Designing a Nanobody Against a Citrobacter LysR Family Regulator

The target is a LysR family transcriptional regulator from Citrobacter, possibly a single domain of it.

Target sequence: MNISINNILVFAAVMNTGGIVSASYYMNCSPSAVSLSLKKFCTCFPEKLFSREGRCLIPTEEAQLLYNDISPAIRNLLYAMTSSTDISSTAVEQIS

Starting nanobody (VHH) sequence: QVQLQESGGGLVQAGGSLRLSCAASGTTLSYNNNGWYRQAPGKEREFVAAIFLNGNTNYADSVKGRFTISRDNAKNTVYLQMNSLKPEDTAVYYCAVLLITIDGGPAPAYWGQGTQVTVSS

Modelled complex:
Amino acid sequence: MNISINNILVFAAVMNTGGIVSASYYMNCSPSAVSLSLKKFCTCFPEKLFSREGRCLIPTEEAQLLYNDISPAIRNLLYAMTSSTDISSTAVEQIS
Amino acid sequence: QVQLQESGGGLVQAGGSLRLSCAASGTTLSYNNNGWYRQAPGKEREFVAAIFLNGNTNYADSVKGRFTISRDNAKNTVYLQMNSLKPEDTAVYYCAVLLITIDGGPAPAYWGQGTQVTVSS
């Protein structure tokens, strides 16, 4: 299994902010980088996490349950690191 | 199928308060970002408030400090507490599920039927 922390953070940010462009602002990276990281994250799971309809990504129930399971852990991890990193507490609230 | 039903609208004097409710069936609201929108006569439907999966909220500038969005996951219901109401808040209020977009922010879908809020001076 080759899941990076960045791929997990991108997934959470997309789910919580409601968009790839929105997530890219809080992740401080390009929308294409967000899209690539999300694709990498999704390849780690046998079930489909998103379907695409036009300009929208429709999260599956599996994606929604996965987000709810991991979000508290991500939030706790990022808050523990805020005094030592460039990540502000406001950014943590927005992406997790 | 996803169905949303708003309630709690009505006539209220300026400065008064109302609480709107949006009950959902066919979906679990805590699995989605959710929003409230409003449409005044002759105007486009406009954003009012959103609540995200992690509980964070966002508001239109015109309602900040007066309106509060919240969610009760046990009741599968989203609320909009509206305080210090003004005649300009008069509109039909709609709740929506907020879908993820590729080229923007969240996009509203699965609209409810709406509930009328009328604020008299």
């Amino acid at each position: 299994m080759n899941i990076s922390i960045n791929n997990i953070l991108v997934f959470a940010a997309v789910m919580n902010t409601g968009g790839i462009v929105s997530a890219s602002y809080y992740m401080n990276c390009s929308p294409s980088a967000v899209s690539l990281s999300l694709k990498k994250f999704c390849t780690c799971f046998p079930e489909k996490l998103f379907s695409r309809e036009g300009r929208c990504l429709i999260p599956t129930e599996e994606a929604q349950l996965l987000y709810n399971d991991i979000s508290p852990a991500i939030r706790n991890l990022l808050y523990a690191m805020t005094s030592s990193t460039d990540i502000s507490s406001t950014a943590v609230e927005q992406i997790s | 199928q996803v169905q949303l039903q708003e309630s709690g609208g009505g006539l209220v004097q300026a400065g008064g308060s109302l609480r709107l409710s949006c009950a959902a069936s066919g979906t679990t609201l805590s699995y989605n970002n959710n929003g409230w929108y409003r449409q005044a006569p002759g105007k486009e439907r406009e954003f009012v408030a959103a609540i995200f999966l992690n509980g964070n909220t966002n508001y239109a500038d015109s309602v900040k400090g007066r309106f509060t969005i919240s969610r009760d996951n046990a009741k599968n219901t989203v609320y909009l507490q509206m305080n210090s109401l003004k005649p300009e808040d008069t509109a039909v209020y709609y709740c929506a599920v907020l879908l993820i977009t590729i080229d923007g922010g969240p996009a509203p879908a699965y609209w409810g039927q709406g509930t009328q809020v009328t604020v008299s001076s």

The site includes the target's helical Met15 and Asn16, the loop at Gly18, a largely strand-forming stretch from Arg52 to Pro59, and a helix around Gln64. Numbering is sequential along each chain, with no antibody scheme. All structures and binding effects here are computed predictions, not experimental measurements.

1. Problem: The binder's Ile100, in CDR3, rests against the target's Val14, Met15, Gly18, Leu57 and Pro59, and shares a backbone hydrogen bond with Leu57. In which direction does I100H shift affinity? Solution: Downward, by prediction, so Ile100 stays. The mutant cannot be placed reliably on the target. A polar ring is probably a poor match for this largely nonpolar patch.

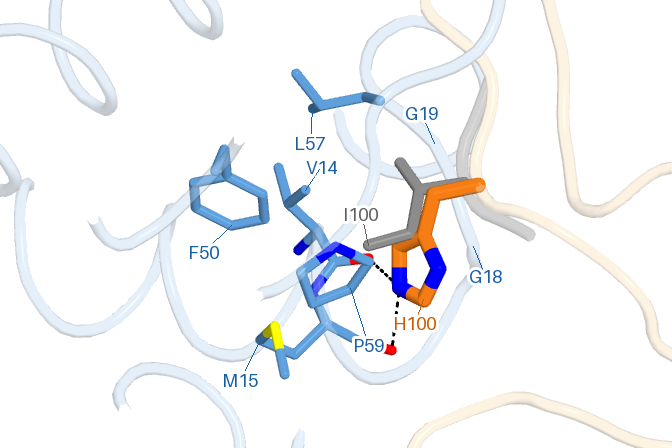
I100H is shown near the target's Val14, Met15, Leu57 and Pro59, with the old side chain gray, the new one orange and target residues blue. These views use one predicted model apiece and draw its polar contacts as dashes; some don't hold up in repeat predictions, and the text doesn't count them.

2. Problem: The binder's Leu53, in CDR2, lies against the target's Met15 and Tyr67, while its backbone hydrogen-bonds to Asn16. Would the L53A mutant bind less well than the best design so far? Solution: Yes, it is predicted to, and Leu53 stays. No dependable binding geometry emerges. Alanine keeps the same backbone, but its methyl group is probably too short to cover those two hydrophobic neighbors.

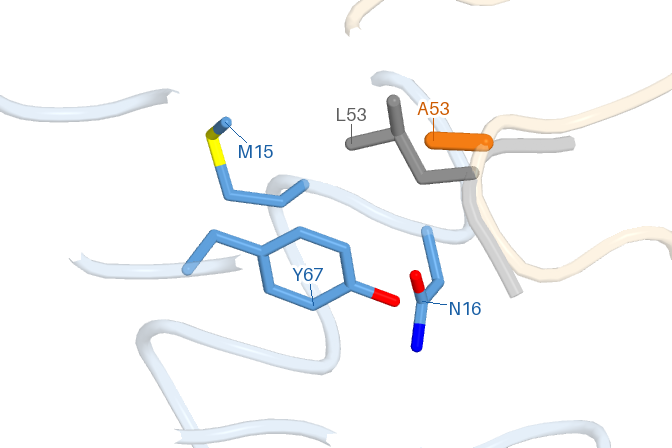
L53A is shown with the target's Met15, Asn16 and Tyr67.

3. Problem: The binder's Leu99, in CDR3, touches the target's Cys56 and Ile58. Does L99R weaken binding? Solution: Yes, predicted binding falls, so Leu99 remains. How the mutant would sit is uncertain. These nonpolar strand residues likely suit leucine better than a long, charged side chain that is costly to remove from water.

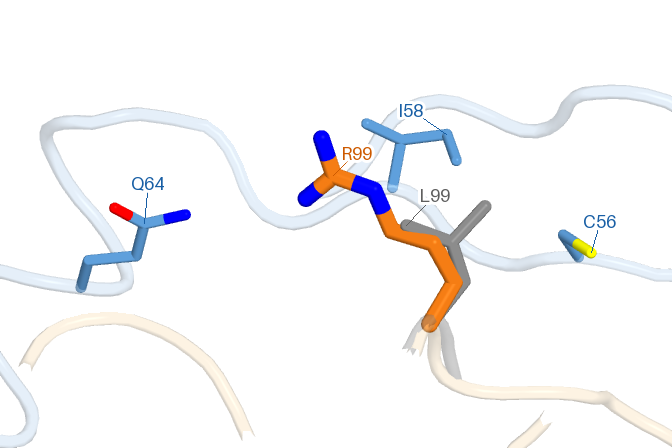
L99R is shown beside the target's Cys56, Ile58 and Gln64.

4. Problem: Return to the binder's Ile100, among the target's Val14, Met15, Gly18, Leu57 and Pro59. What is your call on I100K: keep, cut or indifferent? Solution: Cut; computed binding worsens. There is no trustworthy complex to inspect, but lysine plausibly brings a charge into a patch with nothing to balance it.

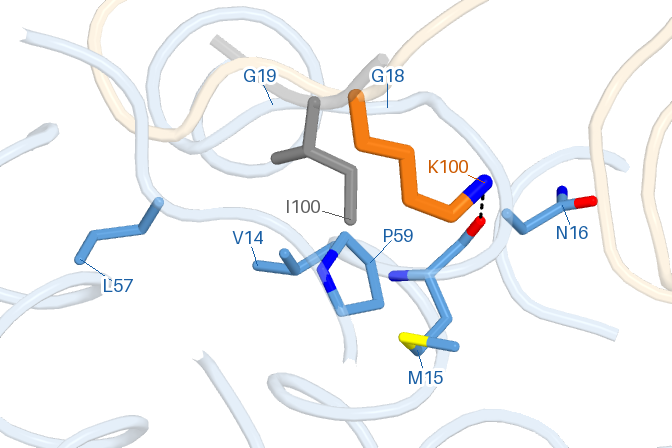
I100K is shown among the target's Val14, Met15, Leu57 and Pro59.

5. Problem: The binder's Phe52, in CDR2, leans on the target's Asn16. Which way does F52Y move affinity? Solution: Neither way; predicted affinity is about the same, and Phe52 is retained. Tyrosine makes the same contact, although the binder's Asn54 loses its hydrogen bond to the backbone of the target's Ser96. The added hydroxyl appears to offer little.

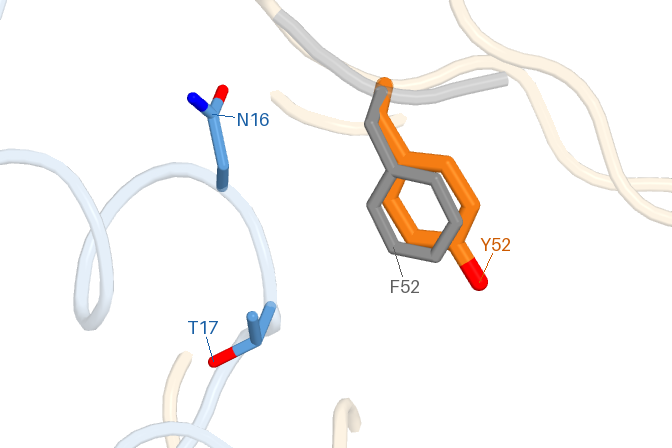
F52Y is shown next to the target's Asn16 and Thr17.

6. Problem: The binder's Ile102, in CDR3, contacts the target's Arg52, Arg55 and Leu57, with a backbone hydrogen bond to Arg55. Would I102V bind less well than the best design so far? Solution: No, it is predicted to bind better, and the mutation is carried forward. Valine keeps those contacts and adds the target's Ile20. The binder's Thr101 now touches the target's Arg55, while its Asn54 loses the bond to the target's Ser96. Valine is branched like isoleucine but one carbon smaller, which may let the loop settle closer.

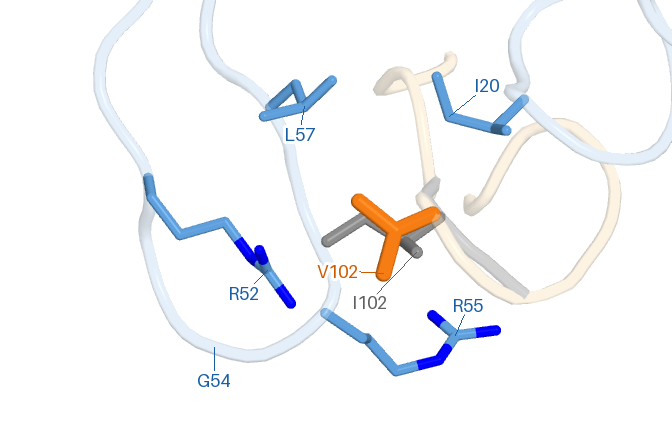
I102V is shown with the target's Ile20, Arg52, Arg55 and Leu57.

7. Problem: The binder's Thr101 forms backbone hydrogen bonds with the target's Gly18 and Ile20 and rests on Arg55. Does T101W weaken binding? Solution: Yes, the predicted loss is large, so Thr101 stays. The mutant finds no convincing fit. A bulky indole probably crowds a spot where the two backbones must approach closely.

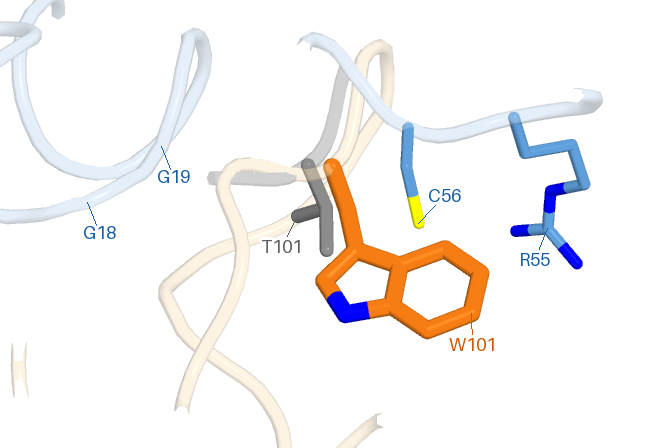
T101W is shown near the target's Gly18, Gly19, Arg55 and Cys56.

8. Problem: The binder's Ile100 still touches the target's Val14, Met15, Gly18, Leu57 and Pro59. Should we keep I100P, cut it, or be indifferent? Solution: Keep it; predicted binding improves, and it joins I102V. Proline gives up the target's Val14 and Met15 but holds the others, including the backbone bond with Leu57, which proline can accept through its carbonyl. The binder's Asn32 gains a hydrogen bond to the target's Gln64. The binder's Asn33 gains one to the backbone of the target's Asn16, while its Leu53 loses its own bond to that residue. The ring may steady CDR3 in a useful shape while still supplying nonpolar surface.

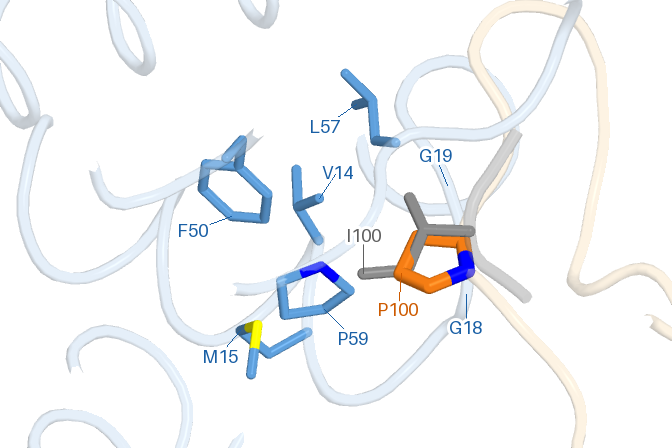
I100P is shown with the target's Val14, Met15, Gly18, Leu57 and Pro59.

9. Problem: The binder's Pro100 now sits against the target's Gly18, Leu57 and Pro59. In which direction does P100K shift affinity? Solution: Sharply downward in the prediction, so Pro100 stays. No reliable arrangement is found. Lysine likely repeats the earlier charge mismatch and also removes the ring's restraint on the backbone.

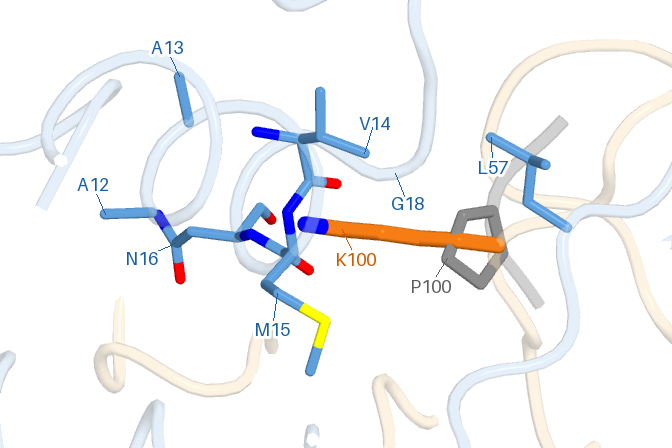
P100K is laid onto the earlier design's pose, near the target's Val14, Met15, Gly18 and Leu57.

10. Problem: The binder's Thr101 pairs its backbone with the target's Gly18 and Ile20 and touches Arg55. Would T101E bind less well than the best design so far? Solution: Yes, it is expected to bind far less well, and Thr101 remains. Its placement is unresolved. Despite the nearby positive charge, glutamate may fit this close backbone pairing poorly; like tryptophan, it lacks threonine's compact branching, which favors an extended chain.

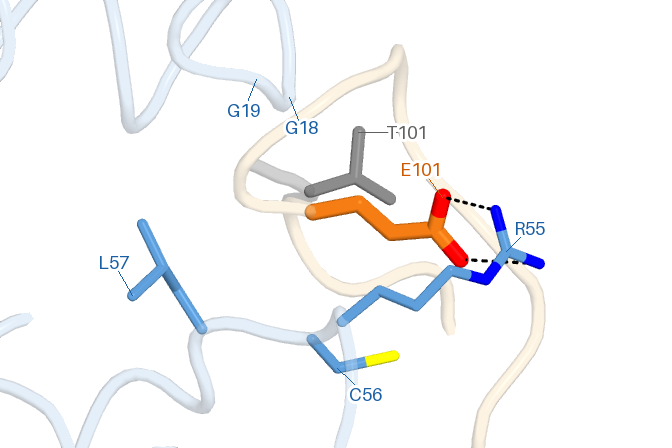
T101E is shown beside the target's Gly18, Gly19, Arg55 and Leu57.

11. Problem: Consider again the binder's Pro100, against the target's Gly18, Leu57 and Pro59. Does P100A weaken binding? Solution: Yes, computed binding drops steeply, and proline is retained. The mutant has no well-defined docking position. Being nonpolar is apparently not enough, since alanine offers neither isoleucine's bulk nor proline's rigidity.

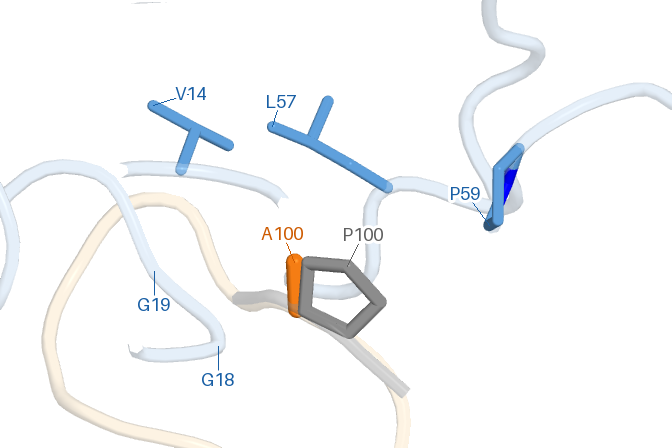
P100A is shown among the target's Val14, Gly18, Leu57 and Pro59.

12. Problem: The binder's Gly105, in CDR3, only grazes the target's Gly18 and Ser22. What is your call on G105D: keep, cut or indifferent? Solution: Keep; modelled binding improves, and it joins I102V and I100P. The backbone of Asp105 hydrogen-bonds to the target's Arg55, while the binder's Asn33 loses its bond to the target's Asn16. Replacing glycine may limit the loop's flexibility, and a negative charge may suit the nearby arginine, though no new salt bridge appears.

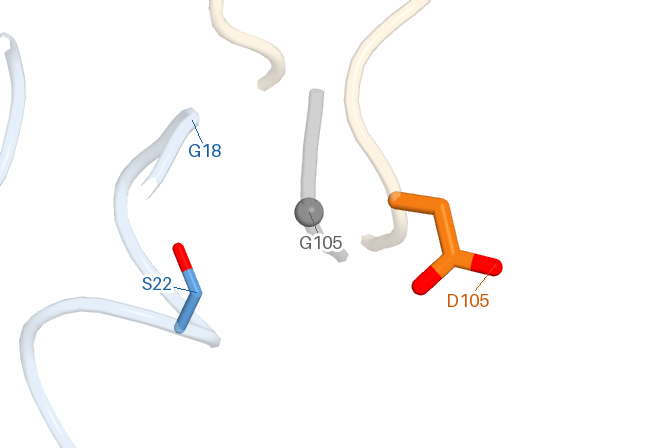
G105D is shown with the target's Gly18 and Ser22.

13. Problem: In the best design so far, the binder's Phe52 makes only slight contact with the target's Asn16. Which way does F52L move affinity? Solution: Far downward, by prediction, so Phe52 stays. Yet leucine rests against the target's Asn16, and the binder's Asn33 regains its bond to that residue's backbone. These contacts do not explain the loss. Since tyrosine is tolerated, an aromatic ring may help support the binder's own shape.

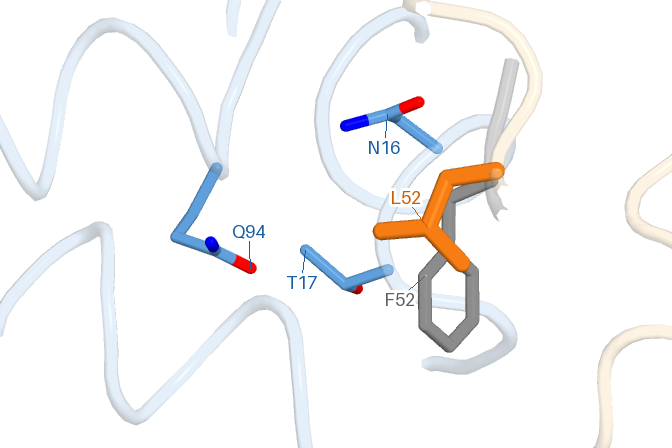
F52L is shown near the target's Asn16, Thr17 and Gln94.

14. Problem: The binder's Val102 nestles among the target's Ile20, Arg52, Arg55 and Leu57. Would V102L bind less well than the best design so far? Solution: Yes, weaker binding is predicted, and Val102 stays. Leucine keeps the backbone bond with the target's Arg55 but loses contact with Ile20, and the binder's Asp105 loses its bond to that arginine. The longer side chain may nudge the loop out of position.

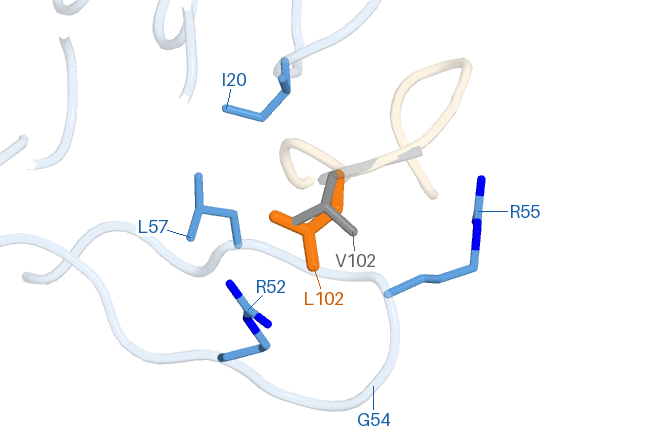
V102L is shown among the target's Ile20, Arg52, Arg55 and Leu57.

15. Problem: Stay with the binder's Val102 and its target neighbors Ile20, Arg52, Arg55 and Leu57. Does V102F weaken binding? Solution: Yes, by a wide predicted margin, so valine remains. No credible bound structure results. The ring is probably too large for a space where valine, the smallest residue tried, fares best.

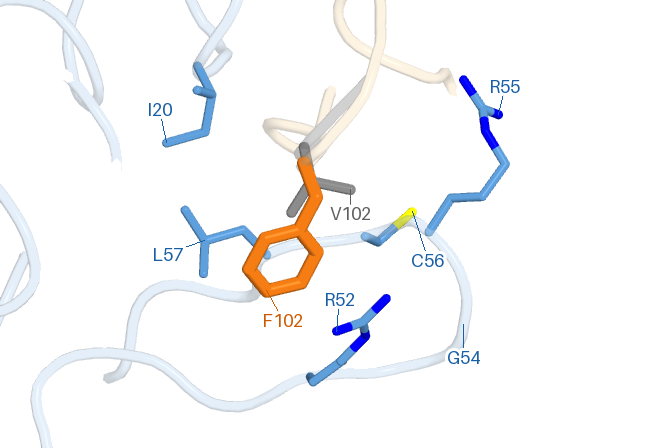
V102F is shown with the target's Ile20, Arg52, Arg55, Cys56 and Leu57.

16. Problem: The binder's Ala107, in CDR3, just brushes the target's Arg55 and Cys56. Should we keep A107V, cut it, or be indifferent? Solution: Cut it; predicted binding worsens. Valine makes fuller contact with the target's Cys56, but the binder's Asp105 loses its backbone bond to the target's Arg55. The extra bulk may disturb the loop more than the new contact repays.

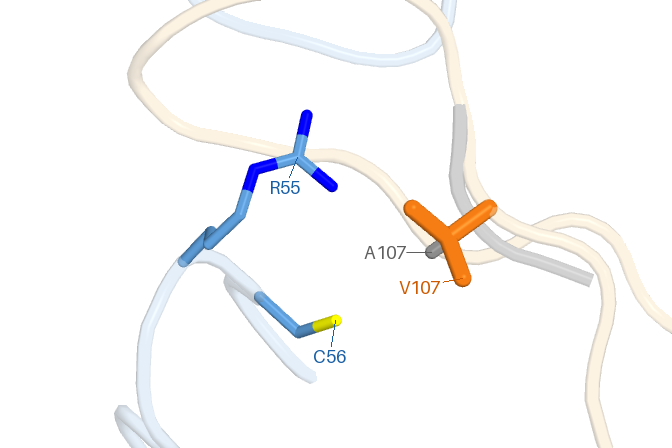
A107V is shown beside the target's Arg55 and Cys56.

The best design overall carries I100P, I102V and G105D. It is predicted to bind far better than the starting nanobody, with moderate confidence in the modelled interface.

Final sequence: QVQLQESGGGLVQAGGSLRLSCAASGTTLSYNNNGWYRQAPGKEREFVAAIFLNGNTNYADSVKGRFTISRDNAKNTVYLQMNSLKPEDTAVYYCAVLLPTVDGDPAPAYWGQGTQVTVSS

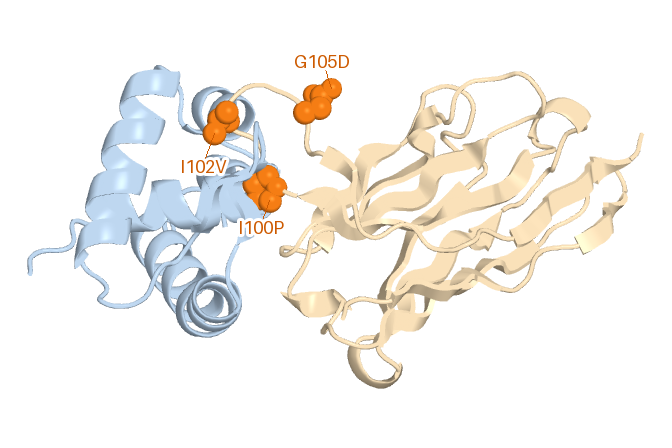
The whole final complex is shown with the target pale blue, the binder pale orange, and the side chains changed by I100P, I102V and G105D as orange spheres.

What, then, does this target want from a binder? The predictions favor a CDR3 whose residues 100 to 102 form backbone hydrogen bonds with the target's Gly18, Ile20, Arg55 and Leu57. On the binder, they favor nonpolar Leu99, rigid Pro100, and compact, branched Thr101 and Val102. The target's Arg55 is a hub, forming a salt bridge with the binder's Asp103, which no mutation tests, and a hydrogen bond with the backbone of its Asp105.

In CDR2, the predictions favor an aromatic ring at 52 and a leucine-sized hydrophobic side chain at 53, covering the target's Met15 and Tyr67. The binder's Tyr31, Asn32, Asn33, Asn54 and Asn56 add contacts whose importance is untested. The changes predicted to hurt are long charged side chains at 99 to 101, histidine at 100, alanine at 53 or 100, loss of the ring at 52, and added bulk at 101, 102 or 107.